An aspartate sits on a helix of this target among proline, leucine and alanine side chains, a negative charge in a largely hydrophobic patch. The protein is 5-methyltetrahydrofolate:corrinoid/iron-sulfur protein co-methyltransferase from Eubacteriales, possibly just one domain of it, and the binder is a nanobody.

Target sequence: MEIIGELINTSRKLISEAVKKKDGQYIRNIAKLQQESGATYIDVNCGTFMQNEVETMEWLVDNVLQGCNLPLCIDSPNPLALDAGLGKSKNGRTMINSIK

Starting nanobody: QVQLQESGGGTVQPGGSLKLSCSAAPEIYARLRIMGWFRQAPGQEREFVAGILLRIGYAYYADSVKGRFTISRDNAMNAVYLQMNSVKAEDTAVYYCAALKKYTLNIKLEDVDYWGQGTQVTVSS

Folding the sequences together gives this model.
């Protein structure tokens, strides 16, 4: 059974603030919490950062992978962010999710 | 020395098909994000035709070629291809392979890091 941890989404105020402050430790802690709580995938979504979505996705993926060893779901309607997120993922179990 | 190597140009009748190829040196290809094609007809500025994100294979096109041209890539061969179908007289141009180290879906000429030397496509009866 796959359980997707969806907390790393910049629509959430605390995540958005962590991105703005470059608070990687907060992101790593949230990734770890989701894994410990039974998530089998971590979803990463930064669509609210439209002007910096590529760079934000790369930063988020890098920090999430430092906080857990789960496969990721790179979640964006922006093909540039999808491509960039896959590029930062080290494992072959990362998947992408495009709403468009 | 050669960074991008194009092939496949030639003469084709209206309504016909032609396939262009462009390969990149392996050390360059590993750093690329996007490859694509521009074209330049006599007396005109070089214009975007098609682009592709190399990792995920997402393709995008100028409106004038949508539905007729298909860009594809083969990461094992470090190459991209432009399949030109249902060609028209206005497709006559020198076609240039373009390669970018950065992400954009709105490629400007100054965004291109490497250009091919160009290959002529002529659509004539």
């Amino acid at each position: 059974m796959e359980i997707i941890g969806e907390l790393i989404n910049t629509s959430r105020k605390l995540i958005s603030e962590a991105v703005k402050k470059k608070d990687g430790q907060y992101i790593r802690n949230i990734a770890k919490l989701q894994q410990e709580s039974g998530a089998t995938y971590i979803d990463v979504n930064c669509g609210t950062f439209m002007q910096n979505e590529v760079e934000t996705m790369e930063w988020l993926v890098d920090n999430v992978l430092q906080g857990c060893n789960l496969p990721l779901c790179i979640d964006s309607p922006n093909p540039l962010a999808l491509d960039a997120g896959l590029g930062k993922s080290k494992n072959g179990r990362t998947m992408i999710n495009s709403i468009k | 020395q050669v960074q991008l190597q194009e092939s496949g140009g030639g003469t084709v009748q209206p309504g016909g098909s032609l396939k262009l190829s462009c390969s990149a040196a392996p050390e360059i290809y590993a750093r690329l994000r996007i490859m694509g094609w521009f074209r330049q007809a006599p007396g005109q500025e070089r214009e975007f035709v098609a682009g592709i994100l190399l990792r995920i294979g997402y393709a995008y096109y100028a409106d004038s070629v949508k539905g007729r041209f298909t860009i594809s890539r083969d990461n094992a061969m470090n190459a991209v291809y432009l399949q030109m179908n249902s060609v028209k007289a206005e497709d006559t141009a020198v076609y240039y392979c373009a390669a970018l180290k950065k992400y954009t879906l709105n490629i400007k000429l100054e965004d291109v890091d490497y250009w091919g030397q160009g290959t002529q496509v002529t659509v004539s009866s």

Every structure and binding effect here is computed, not measured. Numbering runs sequentially along each chain and follows no antibody scheme.

That aspartate is target Asp83. At the start, the binder's CDR2 (Leu53, Arg55, Ile56, Tyr58) and CDR3 (Tyr103, Leu105) cover it and its neighbors. Each variant is built on and compared with the reference, meaning the best design so far.

## Variant 1: positions 30 and 107

When you change alanine 30 to serine and isoleucine 107 to methionine in the binder, predicted affinity holds. Neither position, in CDR1 and CDR3 respectively, keeps steady contact with the target before or after. The reference stays.

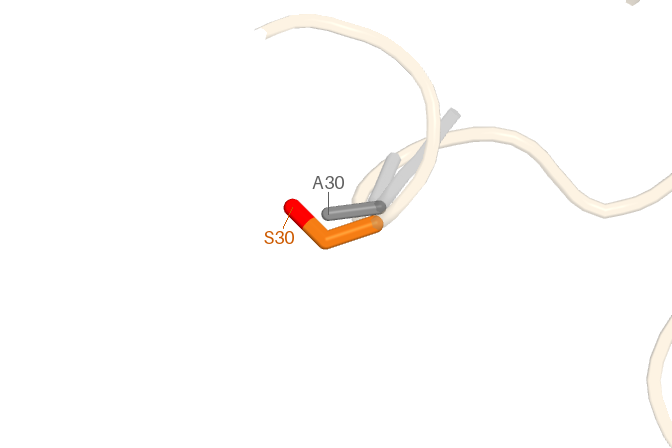
Alanine 30 to serine, old side chain gray and new orange; target residues, blue in close-ups, are too distant to appear here. Each close-up shows one of several predicted models, with close polar atoms joined by dashes; only those that persist from model to model count as bonds in the text.

## Variant 2: position 106

Changing asparagine 106 to serine renders the binder neither more nor less potent in the prediction. Neither side chain engages the target from this CDR3 position, and the change is not kept.

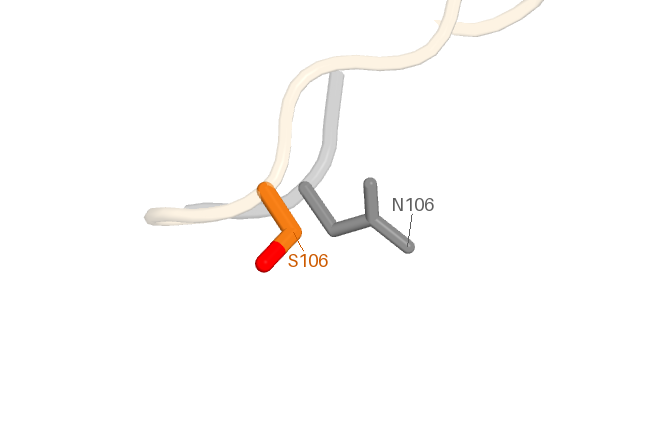
Asparagine 106 to serine, with no target residue near enough to draw.

## Variant 3: position 103

What is modeled here is tyrosine 103 to glycine, and it appears to leave binding about the same. The CDR3 tyrosine lies against target Val54, Leu80, Asp83 and Ala84, hydrogen bonding to Asp83 and the Ala84 backbone. Glycine only grazes Leu80, and CDR2 loses its backbone hydrogen bonds to Asp83. However, binder Arg33 gains a salt bridge to Asp83, which may compensate. The reference keeps tyrosine.

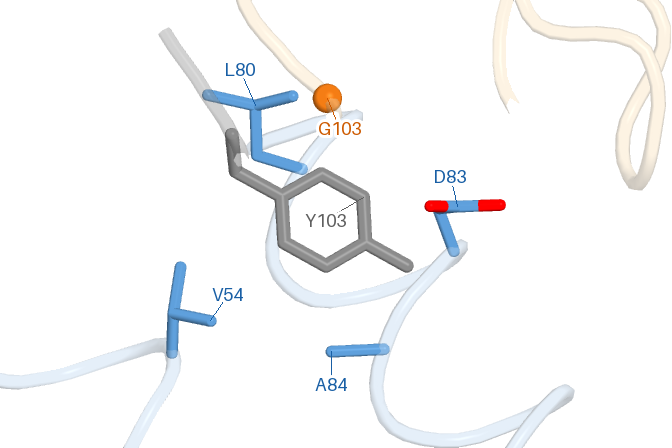
Tyrosine 103 to glycine, with target Val54, Leu80, Asp83 and Ala84.

## Variant 4: position 103

With tyrosine 103 changed to phenylalanine, the nanobody is predicted to be a far inferior binder. It can no longer be placed reliably on the target. Only the hydroxyl is removed, which suggests that a ring beside target Asp83 needs those hydrogen bonds to be accommodated.

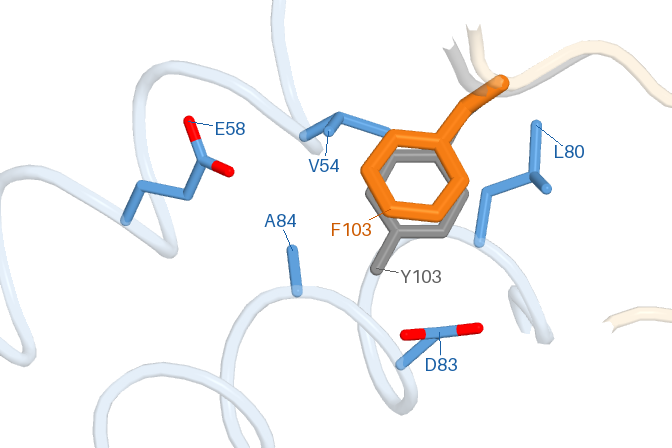
Tyrosine 103 to phenylalanine, with target Val54, Glu58, Leu80, Asp83 and Ala84.

## Variant 5: positions 58 and 103

Once you change tyrosine 58 to tryptophan and tyrosine 103 to valine, the binder is expected to grip more loosely than the reference. Tryptophan still rests on target Pro79, but valine merely brushes Leu80 and Asp83. Binder Arg33 again pairs with Asp83, while Leu53 loses its packing on Leu80 and Asp83, and Arg55 its backbone bond to Asp83. Neither change can be blamed alone.

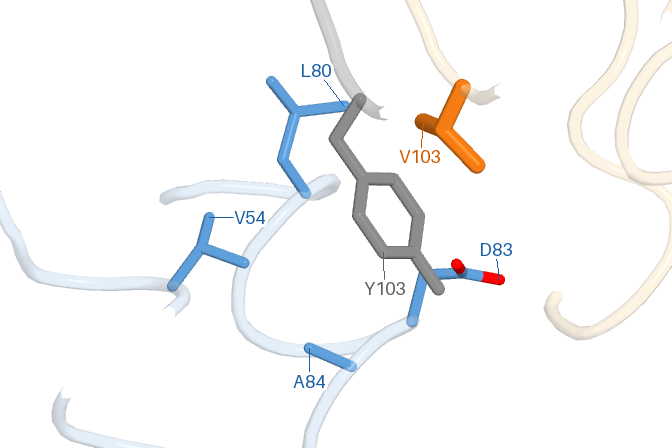
Tyrosine 103 to valine, with target Val54, Leu80, Asp83 and Ala84.

## Variant 6: positions 55 and 56

When you change arginine 55 to tyrosine and isoleucine 56 to arginine, predicted affinity falls. The original CDR2 pair covers target Pro79, Asp83, Leu86 and Gly87, whereas the variant has no dependable binding mode. A charge at hydrophobic position 56 could be the problem, as could the bulky ring at 55.

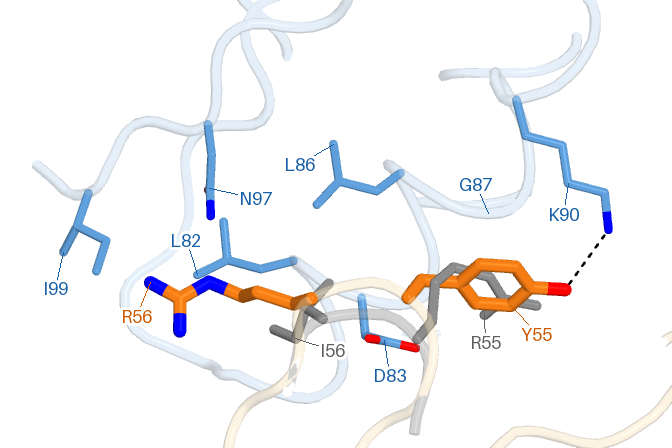
Arginine 55 to tyrosine and isoleucine 56 to arginine, with target residues including Leu82, Asp83, Leu86 and Gly87.

## Variant 7: position 103

Changing tyrosine 103 to tryptophan renders the binder far less potent in the prediction. No trustworthy complex emerges. The larger ring probably cannot reproduce tyrosine's fit and hydrogen bonds at target Asp83 and Ala84.

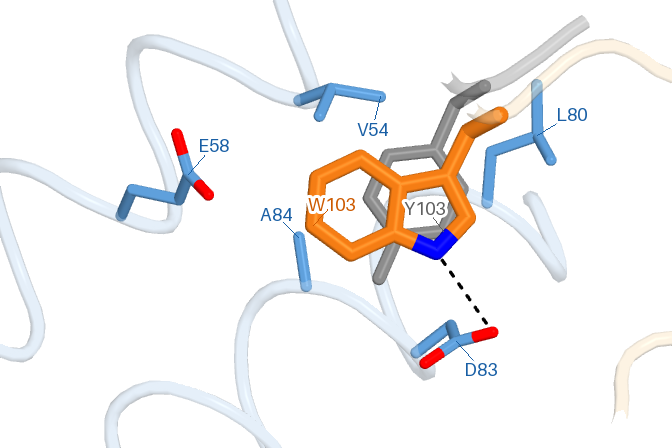
Tyrosine 103 to tryptophan, with target Val54, Glu58, Leu80, Asp83 and Ala84.

## Variant 8: position 56

The modeled change is isoleucine 56 to valine, and it appears to enhance binding. Packing shifts from target Pro79 to Leu82 and Leu86, while the contact and backbone hydrogen bond with Asp83 persist. Binder Arg55 loses its salt bridge to Asp83, and binder Arg33 gains one to target Glu58. The smaller side chain may let the nanobody settle differently. This becomes the reference.

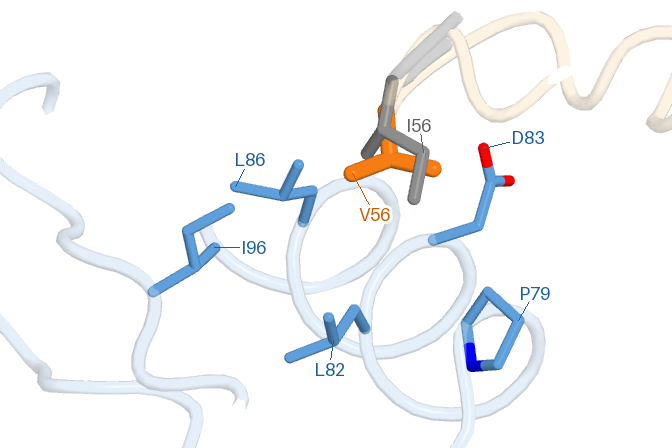
Isoleucine 56 to valine, with target Pro79, Leu82, Asp83, Leu86 and Ile96.

## Variant 9: position 103

With tyrosine 103 changed to phenylalanine in the new reference, the prediction is a far inferior binder. Tyrosine still hydrogen bonds to target Asp83 and Ala84 in this background, and without its hydroxyl the placement again becomes uncertain.

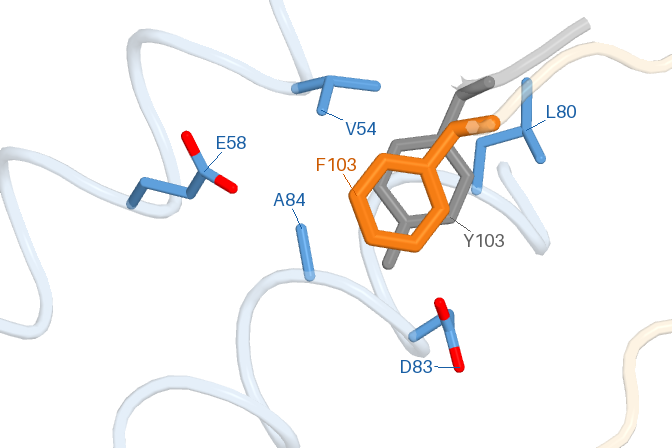
Tyrosine 103 to phenylalanine, beside target Val54, Glu58, Leu80, Asp83 and Ala84.

## Variant 10: position 103

Once you change tyrosine 103 to leucine, the binder is expected to grip far more loosely. There is no reliable structure to inspect. Leucine might suit target Val54 and Leu80, but it offers Asp83 no polar partner.

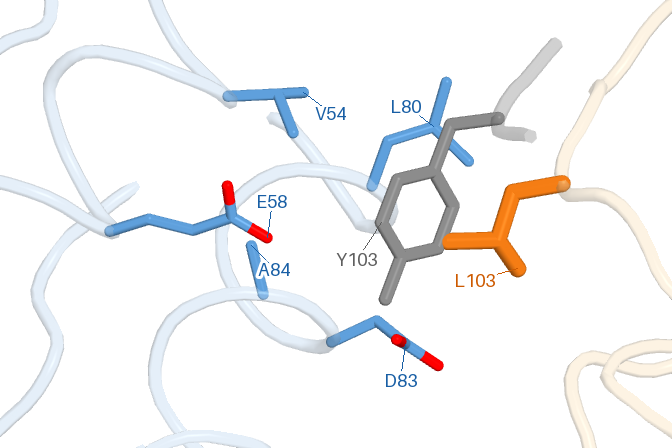
Tyrosine 103 to leucine, with target Val54, Glu58, Leu80, Asp83 and Ala84.

## Variant 11: position 103

When you change tyrosine 103 to glutamate, predicted affinity falls steeply. The binder finds no convincing position, plausibly because the ring's packing is gone and a carboxylate would face target Asp83 and Glu58.

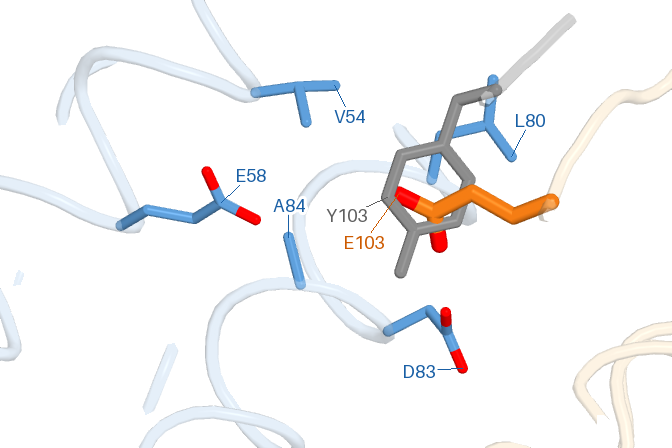
Tyrosine 103 to glutamate, with target Val54, Glu58, Leu80, Asp83 and Ala84.

## Variant 12: position 103

Changing tyrosine 103 to alanine leaves the binder's computed potency about level. Alanine only skims target Leu80 and Asp83. Binder Arg33 switches from Glu58 to Asp83, and Arg55 regains its salt bridge there, though its own backbone bond and Leu53's packing on Asp83 are lost. As with glycine, a tiny residue seems to give arginine room to substitute for tyrosine. The reference stays.

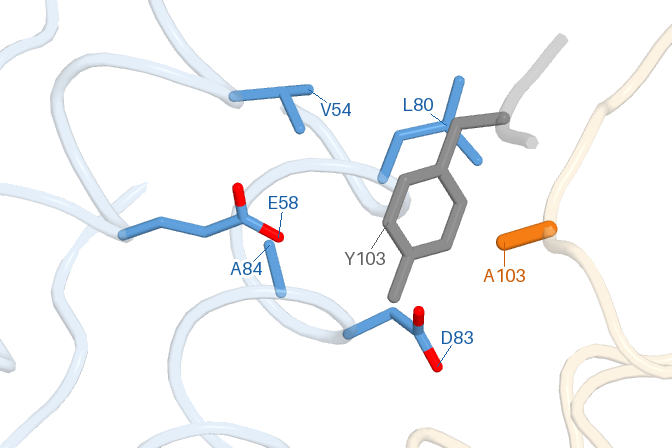
Tyrosine 103 to alanine, with target Val54, Glu58, Leu80, Asp83 and Ala84.

## Variant 13: position 55

What is modeled here is arginine 55 to histidine, and it appears to enhance binding. Both residues lie against target Asp83, Leu86 and Gly87 and bond to Asp83 through their backbone, so the contacts don't explain the gain. A compact ring may cost less to immobilize than a long, flexible chain. His55 is carried forward.

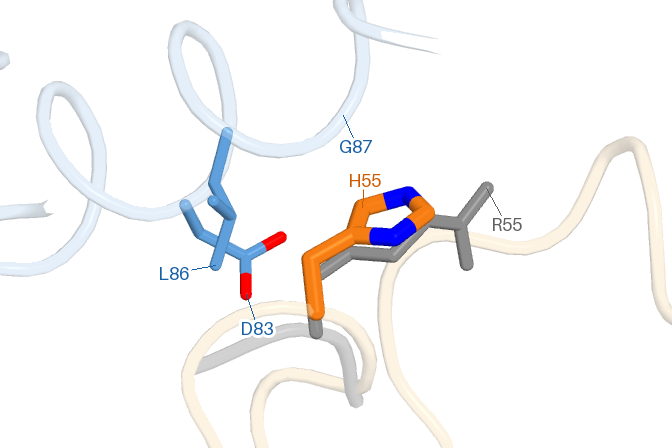
Arginine 55 to histidine, with target Asp83, Leu86 and Gly87.

## Variant 14: positions 54 and 56

With leucine 54 changed to lysine and valine 56 to leucine, the nanobody is predicted to be a superior binder. CDR2 position 54 hardly meets target Asp83 either way. In the current reference Val56 packs only against Asp83, whereas leucine also reaches Pro79, Leu82 and Leu86 and keeps the backbone bond. That hydrophobic coverage is a plausible cause, but neither change is tested alone. Both enter the reference.

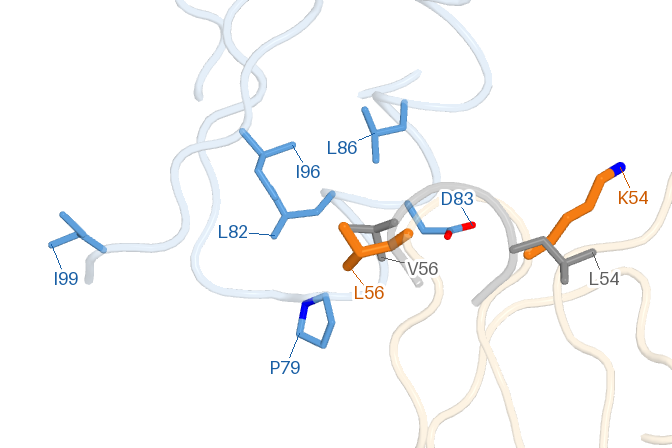
Leucine 54 to lysine and valine 56 to leucine, with target residues including Pro79, Leu82, Asp83 and Leu86.

## Variant 15: position 55

Once you change histidine 55 back to arginine, the binder is expected to grip far more loosely than the reference. Arginine keeps the same contacts and adds a salt bridge to target Asp83, so the contacts don't account for the loss. An extra salt bridge is no guarantee of improvement, and histidine stays.

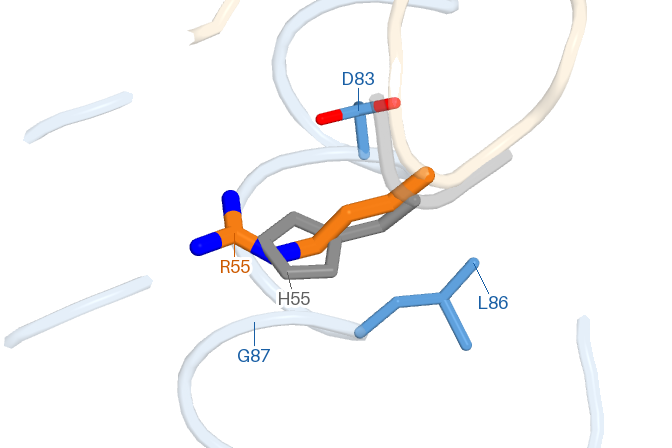
Histidine 55 to arginine, with target Asp83, Leu86 and Gly87.

## Variant 16: positions 33 and 57

When you change arginine 33 to aspartate and glycine 57 to serine, predicted affinity drops sharply. No reliable complex results. In CDR1, aspartate would turn the salt bridge with target Glu58 into repulsion. In CDR2, serine might crowd a spot where glycine just brushes Asp83. Either could be responsible.

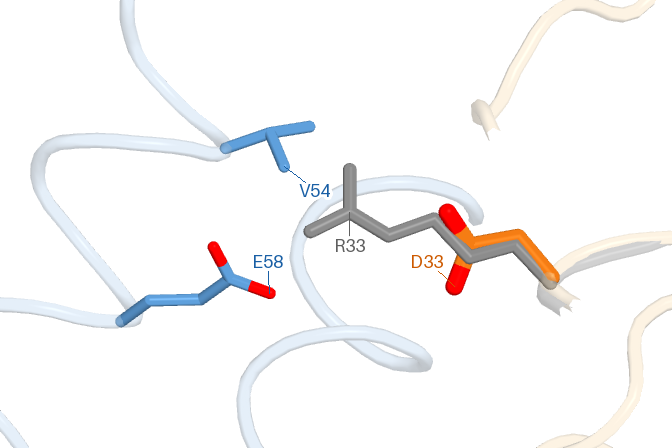
Arginine 33 to aspartate, laid onto the earlier design's pose, with target Val54 and Glu58.

## Variant 17: position 104

Changing threonine 104 to serine renders the binder about equally potent in the prediction. This CDR3 residue loses only a glancing contact with target Leu80, and the reference keeps threonine.

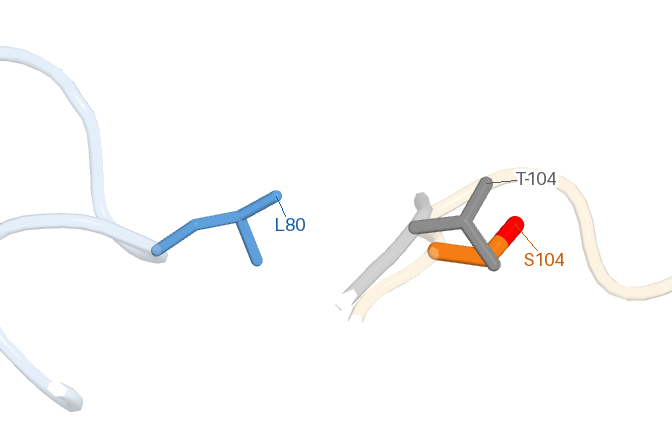
Threonine 104 to serine, with target Leu80.

## What this target wants

The best design is variant 14, which carries Lys54, His55 and Leu56. It is predicted to bind far better than the start, with a confidently modeled interface.

Final nanobody: QVQLQESGGGTVQPGGSLKLSCSAAPEIYARLRIMGWFRQAPGQEREFVAGILKHLGYAYYADSVKGRFTISRDNAMNAVYLQMNSVKAEDTAVYYCAALKKYTLNIKLEDVDYWGQGTQVTVSS

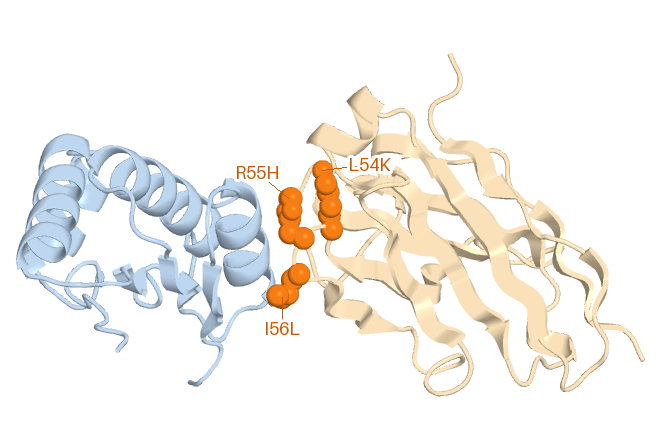
The whole final complex, target pale blue and binder pale orange, with side chains that differ from the start as orange spheres.

The predictions favor hydrogen bonds to target Asp83 surrounded by hydrophobic packing. In CDR2, the backbones of residues 55 and 56 supply such bonds. Histidine is preferred over arginine at 55, and an aliphatic residue suits 56, with leucine (alongside Lys54) faring best. Binder Leu53, Tyr58 and Leu105 cover target Pro79 and Leu80, and Arg33 pairs with target Glu58, though none of these is varied alone.

At binder position 103, the predictions favor keeping tyrosine, which both packs and hydrogen bonds. Glycine and alanine are tolerated without gain, while phenylalanine, tryptophan, leucine and glutamate are strongly disfavored. They also argue against the pairs Asp33 with Ser57, Tyr55 with Arg56, and Trp58 with Val103. The changes tried at peripheral positions 30, 104, 106 and 107 make little predicted difference.